# Redesigning a nanobody against a UPF0033 domain protein

The target was a UPF0033 domain-containing protein from Leptotrichiaceae.

Target sequence: MIKINCMGYNCPLPVIMLREKYPLIMSGKKILLVTDHNLAVQNIEYYCSLNNLEYKSEEVLKGVWEITVSK

Starting nanobody, numbered sequentially along the chain: QVQLVESGGGLVQAGGSLRLSCVVSGSISDNSIIGWYRQAPGKQRELVAAISSDGSFDYVDSVKGRFTISKDNAKKTVYLQMNSLKPEDTADYFCNLLDYVPGEPDVWGQGTQVTVSS

This is the structural model for those sequences.
């Protein structure tokens, strides 16, 4: 599982960082993205939906989200 | 079609400043993101900063506090103001149009060279 640490980053950086891993996702790798920005979660979910990627979002601590992404 | 043209690179002393411009020609969607990337010799291209159409922006940690990204919608131009430049900032700088739509390739400019001497 590949971890992307997006703590402290505003949009649009988290979705760009996920997008940069698209070739790895399509190769079968799973991504764990961590963010403290609620709007970044929404942007990532939208990106995943448009690209037919599987995702699961979970608030693991107050104000901290983990998003698992796979093909 | 959409074209991106970078300008504003050059040779500058450490501690100096440069402003890069990325002029966008053609039609772009309201969901577009303009990113600045850089590539030093022998290294992979890396993200520096990005700005979305709604004005949201951020920077990678290595340039935060020194670089400022902005846009002028009337001129279809995205700027990267680079202050307190370091020799480590020496690279070819590229702007890039990013789209969320599957299967669309990124649109890149030709690049503009920034050289920071010590």
């Amino acid at each position: 599982m590949i971890k992307i640490n997006c703590m402290g980053y505003n949009c649009p950086l988290p979705v760009i960082m996920l997008r940069e891993k698209y070739p790895l996702i399509m190769s079968g790798k799973k991504i764990l993205l961590v963010t403290d920005h609620n709007l970044a979660v929404q942007n990532i979910e939208y990106y995943c939906s448009l690209n037919n990627l599987e995702y699961k979002s979970e608030e693991v601590l107050k104000g901290v989200w983990e998003i698992t992404v796979s093909k | 079609q959409v074209q991106l043209v970078e300008s504003g690179g050059g040779l500058v002393q450490a501690g100096g400043s440069l402003r890069l411009s990325c002029v966008v020609s053609g039609s772009i969607s309201d969901n577009s993101i303009i990113g600045w990337y850089r590539q030093a010799p022998g290294k992979q291209r890396e993200l520096v900063a990005a700005i979305s159409s709604d004005g949201s922006f951020d920077y990678v940690d290595s340039v935060k506090g020194r670089f400022t990204i902005s846009k002028d919608n009337a001129k279809k131009t995205v700027y990267l103001q680079m202050n307190s430049l370091k020799p480590e900032d020496t690279a070819d700088y590229f702007c890039n149009l990013l789209d969320y739509v599957p299967g669309e390739p990124d649109v890149w400019g030709q690049g503009t060279q920034v050289t920071v001497s010590s």

However plausible they look, the structures and binding effects described here are all computed predictions, with no measurement behind them.

1. What serine in place of Asp58, in the nanobody's CDR2, did to predicted binding was weaken it. The aspartate had rested against the target's Tyr9, Asn10 and Leu13 and hydrogen-bonded to the backbone of Asn10. Serine kept that bond but no longer reached Tyr9, which suggests the hydrogen bond was only part of this position's job. The starting design remained the parent.

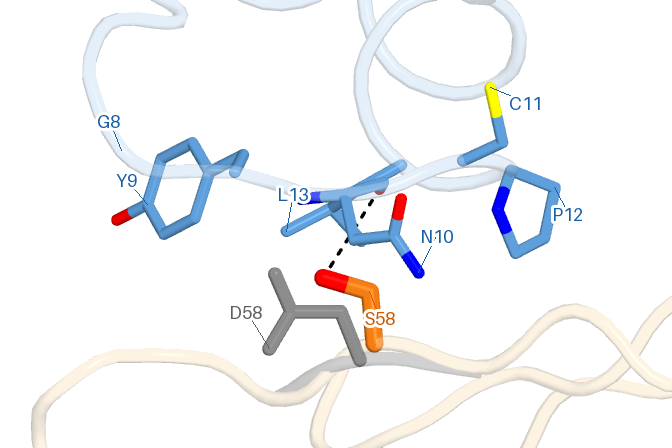
Serine in place of Asp58 beside target residues Tyr9, Asn10 and Leu13, with the old side chain gray, the new one orange and the target's residues blue. Here and below, any dashes link polar atoms that lie close in one sampled model; the text follows the consensus of the predictions, so the two can differ.

2. Our model estimated that methionine in place of Ala50, also in CDR2, sharply diminished binding. The alanine had just grazed the target's Pro12, Leu13 and Ile16. With methionine, the nanobody could not be placed reliably on the target, perhaps because there was too little room for a long side chain. Ala50 stayed.

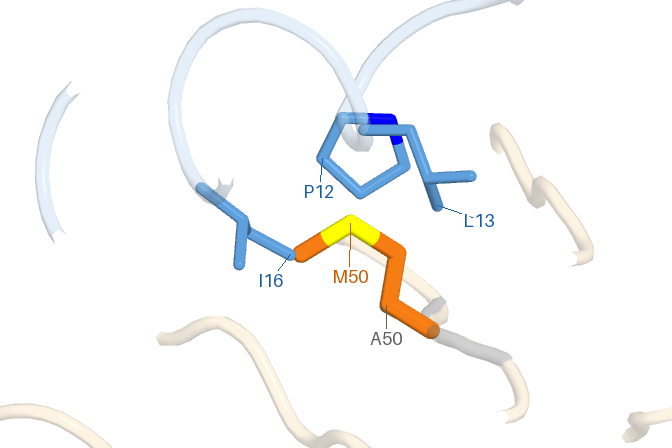
Methionine in place of Ala50, overlaid on the parent's pose near target residues Pro12, Leu13 and Ile16.

3. With histidine in place of Asp58, the modelled complex seemed far more loosely bound. No dependable binding arrangement emerged, so the new contacts are unknown. A bulky ring may fit poorly where the compact aspartate had met the backbone of the target's Asn10. The parent was unchanged.

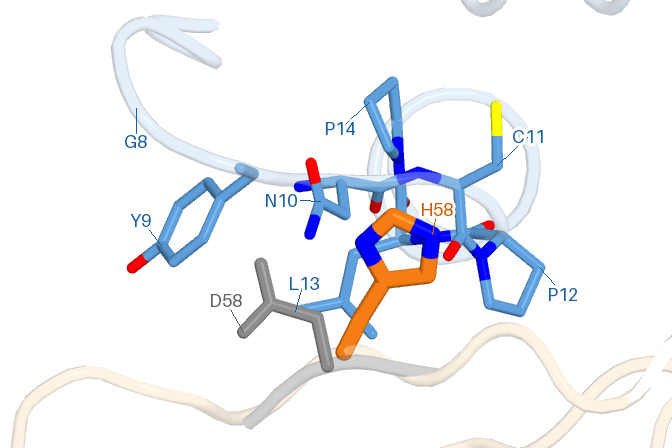
Histidine in place of Asp58, overlaid on the parent's pose beside the target's Gly8 to Pro14 stretch.

4. Proline in place of Ile51, leucine in place of Ser56 and valine in place of Tyr59, together versus the parent: much weaker in the prediction. In CDR2, Ser56 had leaned on the target's Cys11, while Ile51 brushed Pro12 and Tyr59 brushed Tyr9 and Leu13. The variant's position was uncertain. Proline can disrupt a strand, but no single substitution could be blamed, and all were dropped.

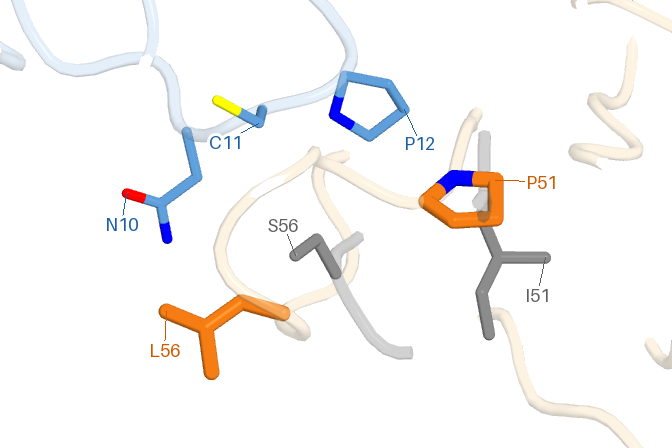
Leucine in place of Ser56 and proline in place of Ile51, overlaid on the parent's pose near target residues Asn10, Cys11 and Pro12.

5. What valine in place of Phe57, arginine in place of Leu98 and glutamate in place of Asp106 did to computed binding was weaken it greatly. Phe57 had shared a backbone hydrogen bond with the target's Cys11. In CDR3, Leu98 had lain against the target's Ile16 and Arg19, and Asp106 had formed a salt bridge with Arg19. The variant found no convincing fit. Putting one arginine beside another could cause repulsion, though this design did not isolate that effect. None was kept.

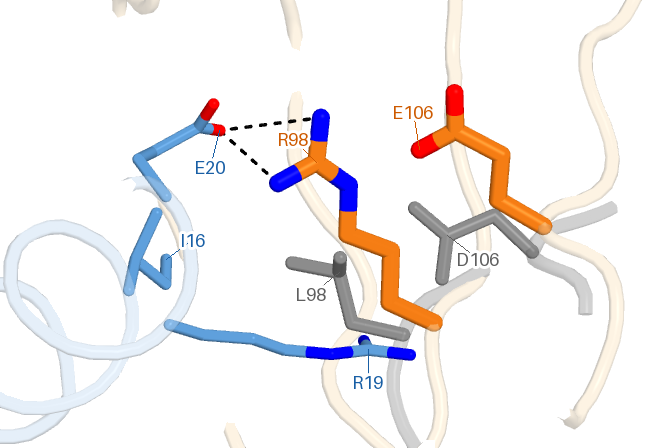
Arginine in place of Leu98 and glutamate in place of Asp106, with target residues Ile16, Arg19 and Glu20.

6. Our model estimated that leucine in place of Pro102, in CDR3, boosted binding. Proline had touched only the target's Asn51. Leucine also reached Arg19, Tyr22 and Tyr47, and its backbone hydrogen-bonded to Asn51. The longer nonpolar side chain probably helped by covering more surface, and leaving proline behind also frees a backbone NH. This design became the parent.

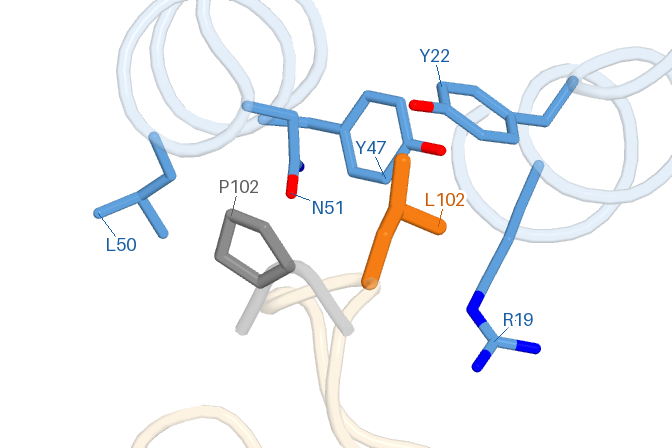
Leucine in place of Pro102 among target residues Arg19, Tyr22, Tyr47 and Asn51.

7. With leucine in place of Asp58, the predicted complex seemed much more loosely bound. Leucine touched the target's Tyr9, Leu13 and Met17 but lost the hydrogen bond to Asn10, and the whole nanobody shifted. Its framework gained contacts with the target's Glu20, while its Asn31 let go of the target's Tyr46. Nonpolar contact apparently could not replace aspartate's polar anchor, so Asp58 stayed.

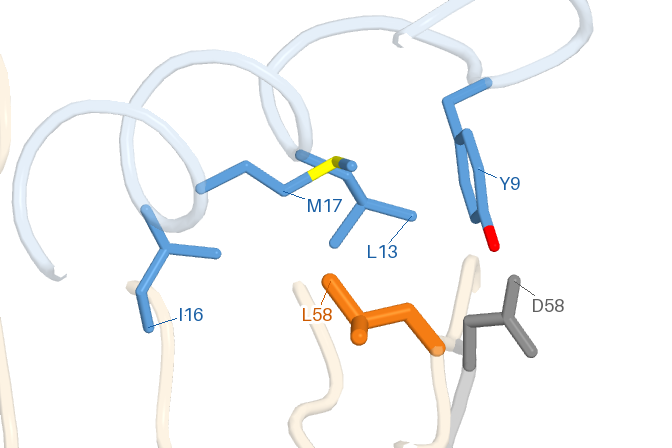
Leucine in place of Asp58, with the parent overlaid on the new pose near target residues Tyr9, Leu13, Ile16 and Met17.

8. Valine in place of Ile33, proline in place of Asp58 and lysine in place of Leu102, against the parent: far weaker, by prediction. The model could not settle on a complex. These substitutions shortened CDR1's contact with the target's Pro12 and Ile16, removed the side chain bonded to Asn10, and put a positive charge near Arg19. Any of them might have hurt, and none was carried forward.

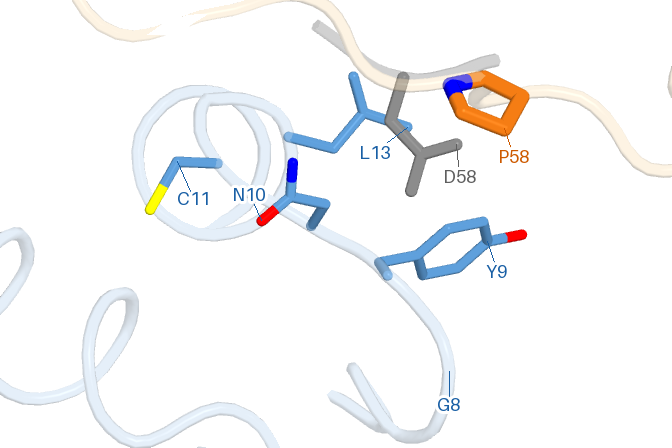
Proline in place of Asp58, overlaid on the parent's pose beside target residues Tyr9, Asn10 and Leu13.

9. What aspartate in place of Ser52, asparagine in place of Ser56 and methionine in place of Tyr100 did to predicted binding was strengthen it. The two CDR2 positions kept their contacts with the target's Pro12 and Cys11, respectively. In CDR3, methionine retained tyrosine's contacts with the target's Tyr46 and Tyr47 and its backbone bond to Asn51, but gave up Val15 and Leu50. The nanobody's Val101 picked up Leu50. These contacts did not clearly explain the gain, and credit belonged to the set, which passed into the new parent.

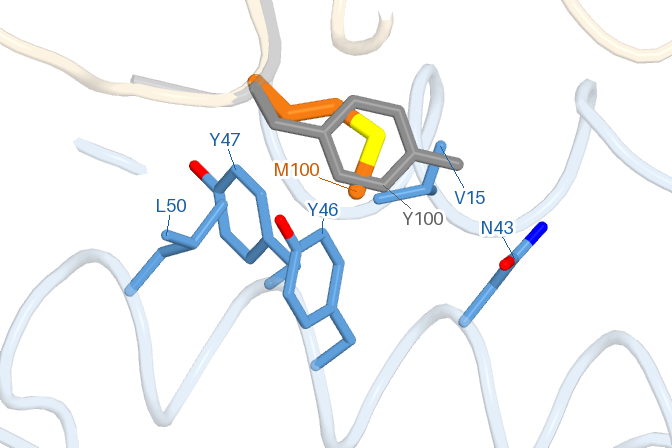
Methionine in place of Tyr100 near target residues Val15, Tyr46, Tyr47 and Leu50.

10. Our model estimated that aspartate in place of Ala50 greatly diminished binding. Alanine had sat against the target's Pro12, and the variant had no trustworthy placement. Burying a charge against nonpolar residues is costly. Since methionine had also fared badly here, the site seems to need something both small and uncharged. Ala50 was retained.

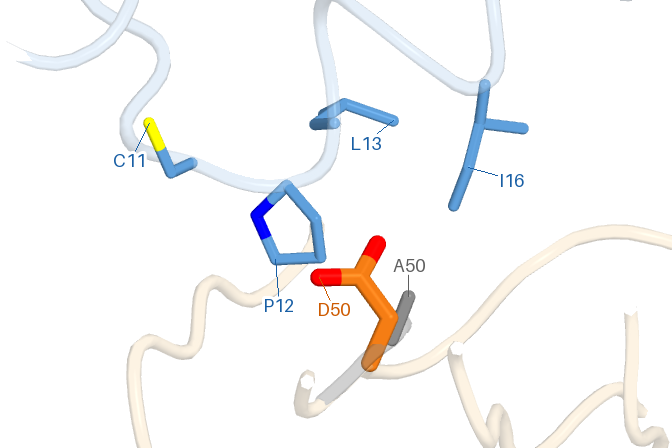
Aspartate in place of Ala50 near target residues Pro12, Leu13 and Ile16.

11. With glycine in place of Ile33, phenylalanine in place of Tyr59 and asparagine in place of Asp99, the computed complex seemed more loosely bound. Glycine lost isoleucine's hold on the target's Pro12 and Ile16. Position 59 still skimmed Tyr9 and Leu13, and position 99 kept its backbone bond to Arg19. Other contacts were traded, including the loss of those that the nanobody's Asn31 and Met100 made with Tyr46. The missing isoleucine is a plausible cause, though it was not tested alone. The parent stood.

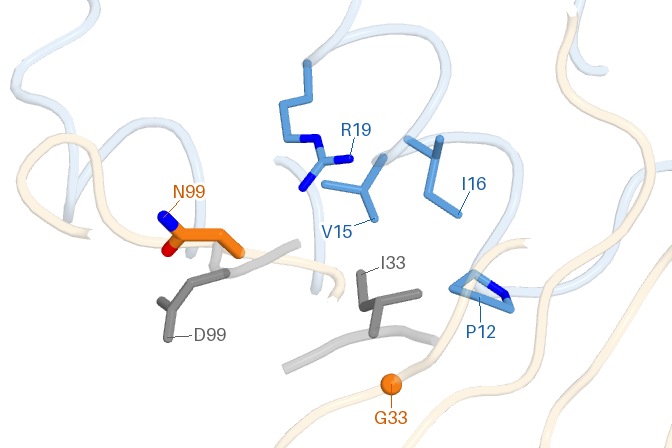
Glycine in place of Ile33 and asparagine in place of Asp99, with target residues Pro12, Ile16 and Arg19.

12. Tyrosine in place of Phe57 versus the parent: about equivalent in the model. Both residues hydrogen-bonded to the target's Asn10 and Cys11 through their own backbone, so the added hydroxyl seemingly had little to contribute. Phe57 was kept.

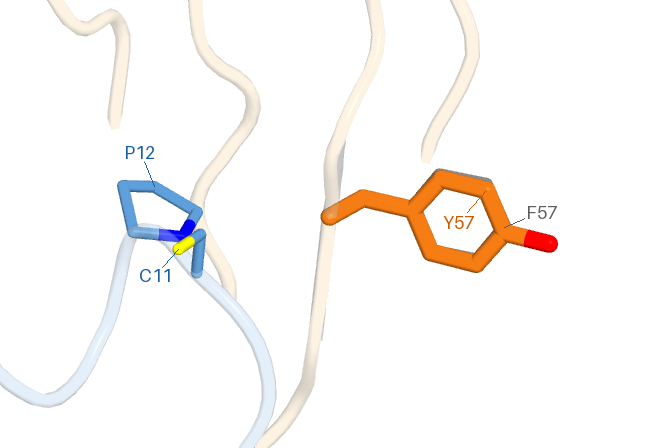
Tyrosine in place of Phe57 beside target residues Cys11 and Pro12.

13. What tryptophan in place of Leu98 did to modelled binding was strengthen it. In the parent, leucine had contacted only the target's Arg19, whereas tryptophan spread across Val15, Ile16, Arg19 and Tyr47. Its broad ring likely suited this mostly nonpolar patch, and such rings also stack well against arginine. The nanobody's Val101 moved from the target's Leu50 to Tyr46, and hydrogen bonds from its Asn31 to Tyr46 and its Met100 to Asn51 disappeared. The added packing apparently outweighed those losses, and this design became the parent.

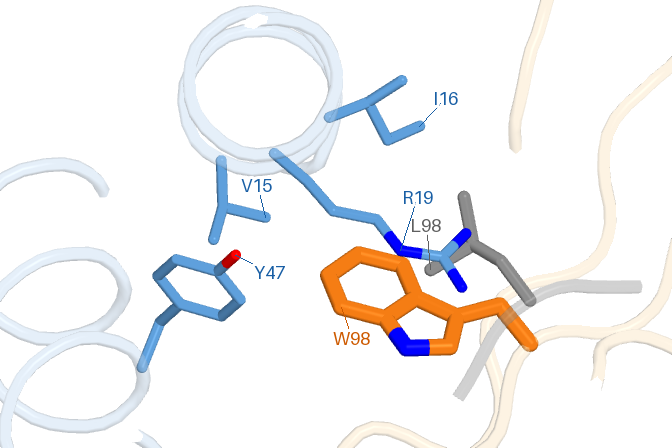
Tryptophan in place of Leu98 among target residues Val15, Ile16, Arg19 and Tyr47.

14. Our model estimated that serine in place of Phe57 did not appreciably change binding. The backbone hydrogen bonds to the target's Asn10 and Cys11 survived removal of the whole ring, implying that the ring did little at the interface. The parent kept Phe57.

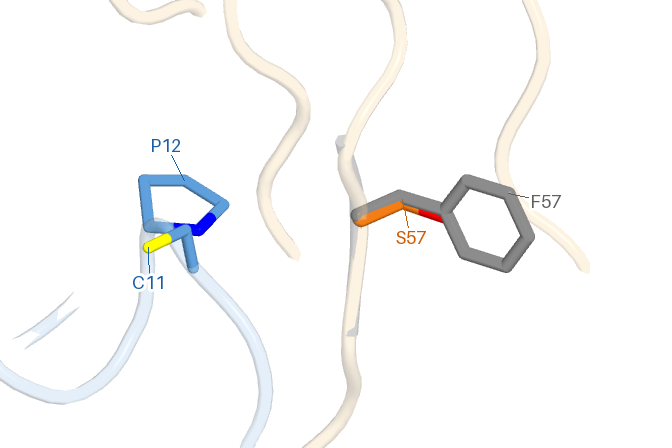
Serine in place of Phe57 beside target residues Cys11 and Pro12.

15. With leucine in place of Phe57, the predicted complex seemed about as tightly bound. The same backbone bonds to the target's Asn10 and Cys11 persisted. Aromatic, small polar and aliphatic side chains had now behaved alike, as expected if the main chain does the work. Leucine was not adopted.

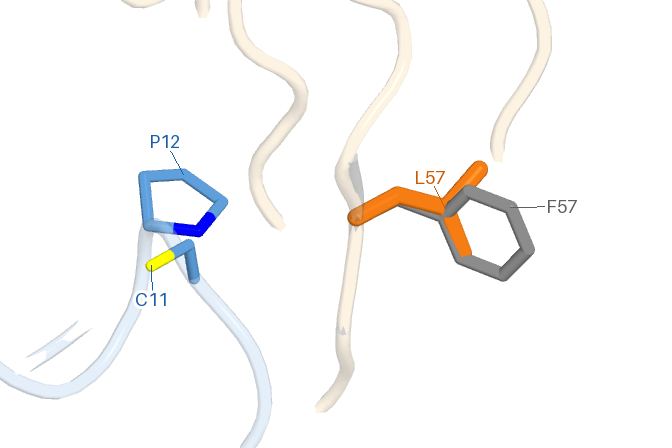
Leucine in place of Phe57 beside target residues Cys11 and Pro12.

16. Arginine in place of Tyr59, compared with the parent: roughly equivalent in computed binding. Each made only glancing contact with the target's Tyr9 and Leu13. The position probably lay too far toward the edge for a new charge to matter, and Tyr59 stayed.

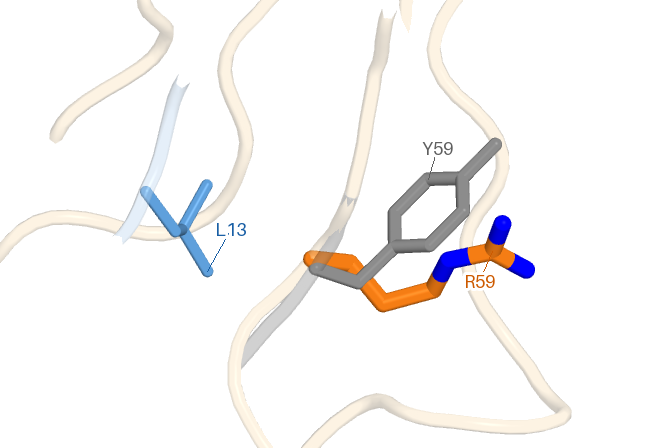
Arginine in place of Tyr59 near the target's Leu13.

17. What isoleucine in place of Asp106 did to predicted binding was weaken it. Isoleucine still touched the target's Arg19 but could not form the salt bridge. In the framework, Tyr37 gained a hydrogen bond to Arg19 and Leu47 lost contact with the target's Ile16. The new bond apparently did not make up for the missing charge pair, so Asp106 was kept.

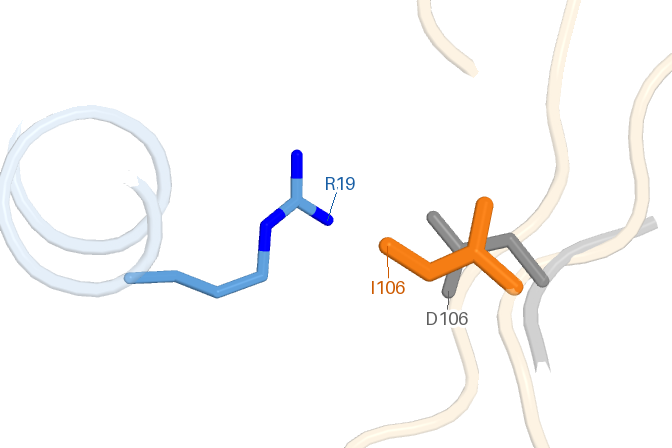
Isoleucine in place of Asp106 beside the target's Arg19.

The best design overall was design 13, which carried Asp52, Asn56, Trp98, Met100 and Leu102. It was predicted to bind far better than the starting nanobody, with a confidently modelled interface.

Final sequence: QVQLVESGGGLVQAGGSLRLSCVVSGSISDNSIIGWYRQAPGKQRELVAAIDSDGNFDYVDSVKGRFTISKDNAKKTVYLQMNSLKPEDTADYFCNLWDMVLGEPDVWGQGTQVTVSS

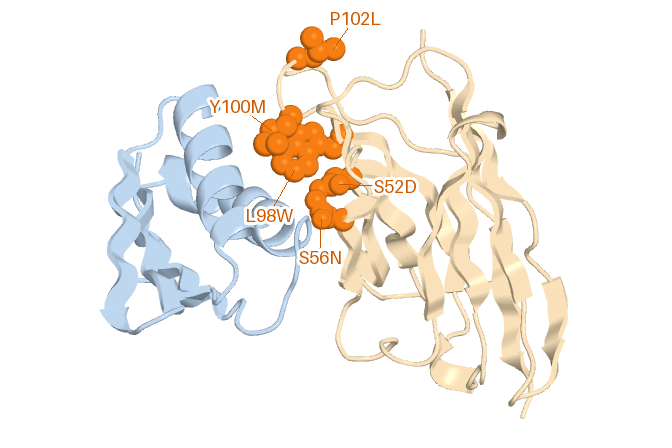
The whole final complex, with the target pale blue, the nanobody pale orange and the side chains that differ from the start shown as orange spheres.

Along the target's Tyr9 to Leu13 stretch, the predictions favor a close fit and hydrogen bonds to the backbone. The nanobody's Asp58 bonded to Asn10 while reaching Tyr9, and serine, histidine and leucine each fared worse there. Framework Asp61 also bonded to Tyr9. Position 57 worked through its backbone and tolerated varied side chains, while position 59 accepted arginine. Around the target's Pro12, Leu13 and Ile16, the favored arrangement was nonpolar cover from Ile33 and Leu47, with a small alanine at 50. Asp52 and Asn56 sat against Pro12 and Cys11, though their benefit was only seen alongside Met100.

On the target's helices, the predictions favor large nonpolar CDR3 side chains and a negative partner for Arg19. Trp98 covered the target's Val15, Ile16, Arg19 and Tyr47, and Met100 lay against Tyr46, Tyr47 and Leu50, with Val101 also touching Tyr46. Leu102 improved predicted binding when introduced, although it was not among the final design's main contacts. Asp106 supplied the salt bridge. The models argue against bulk or charge at position 50, replacing Asp58 and removing the charge at 106. Less certainly, because these came only in combinations, they also discourage shrinking Ile33 and placing positive charges near the target's Arg19.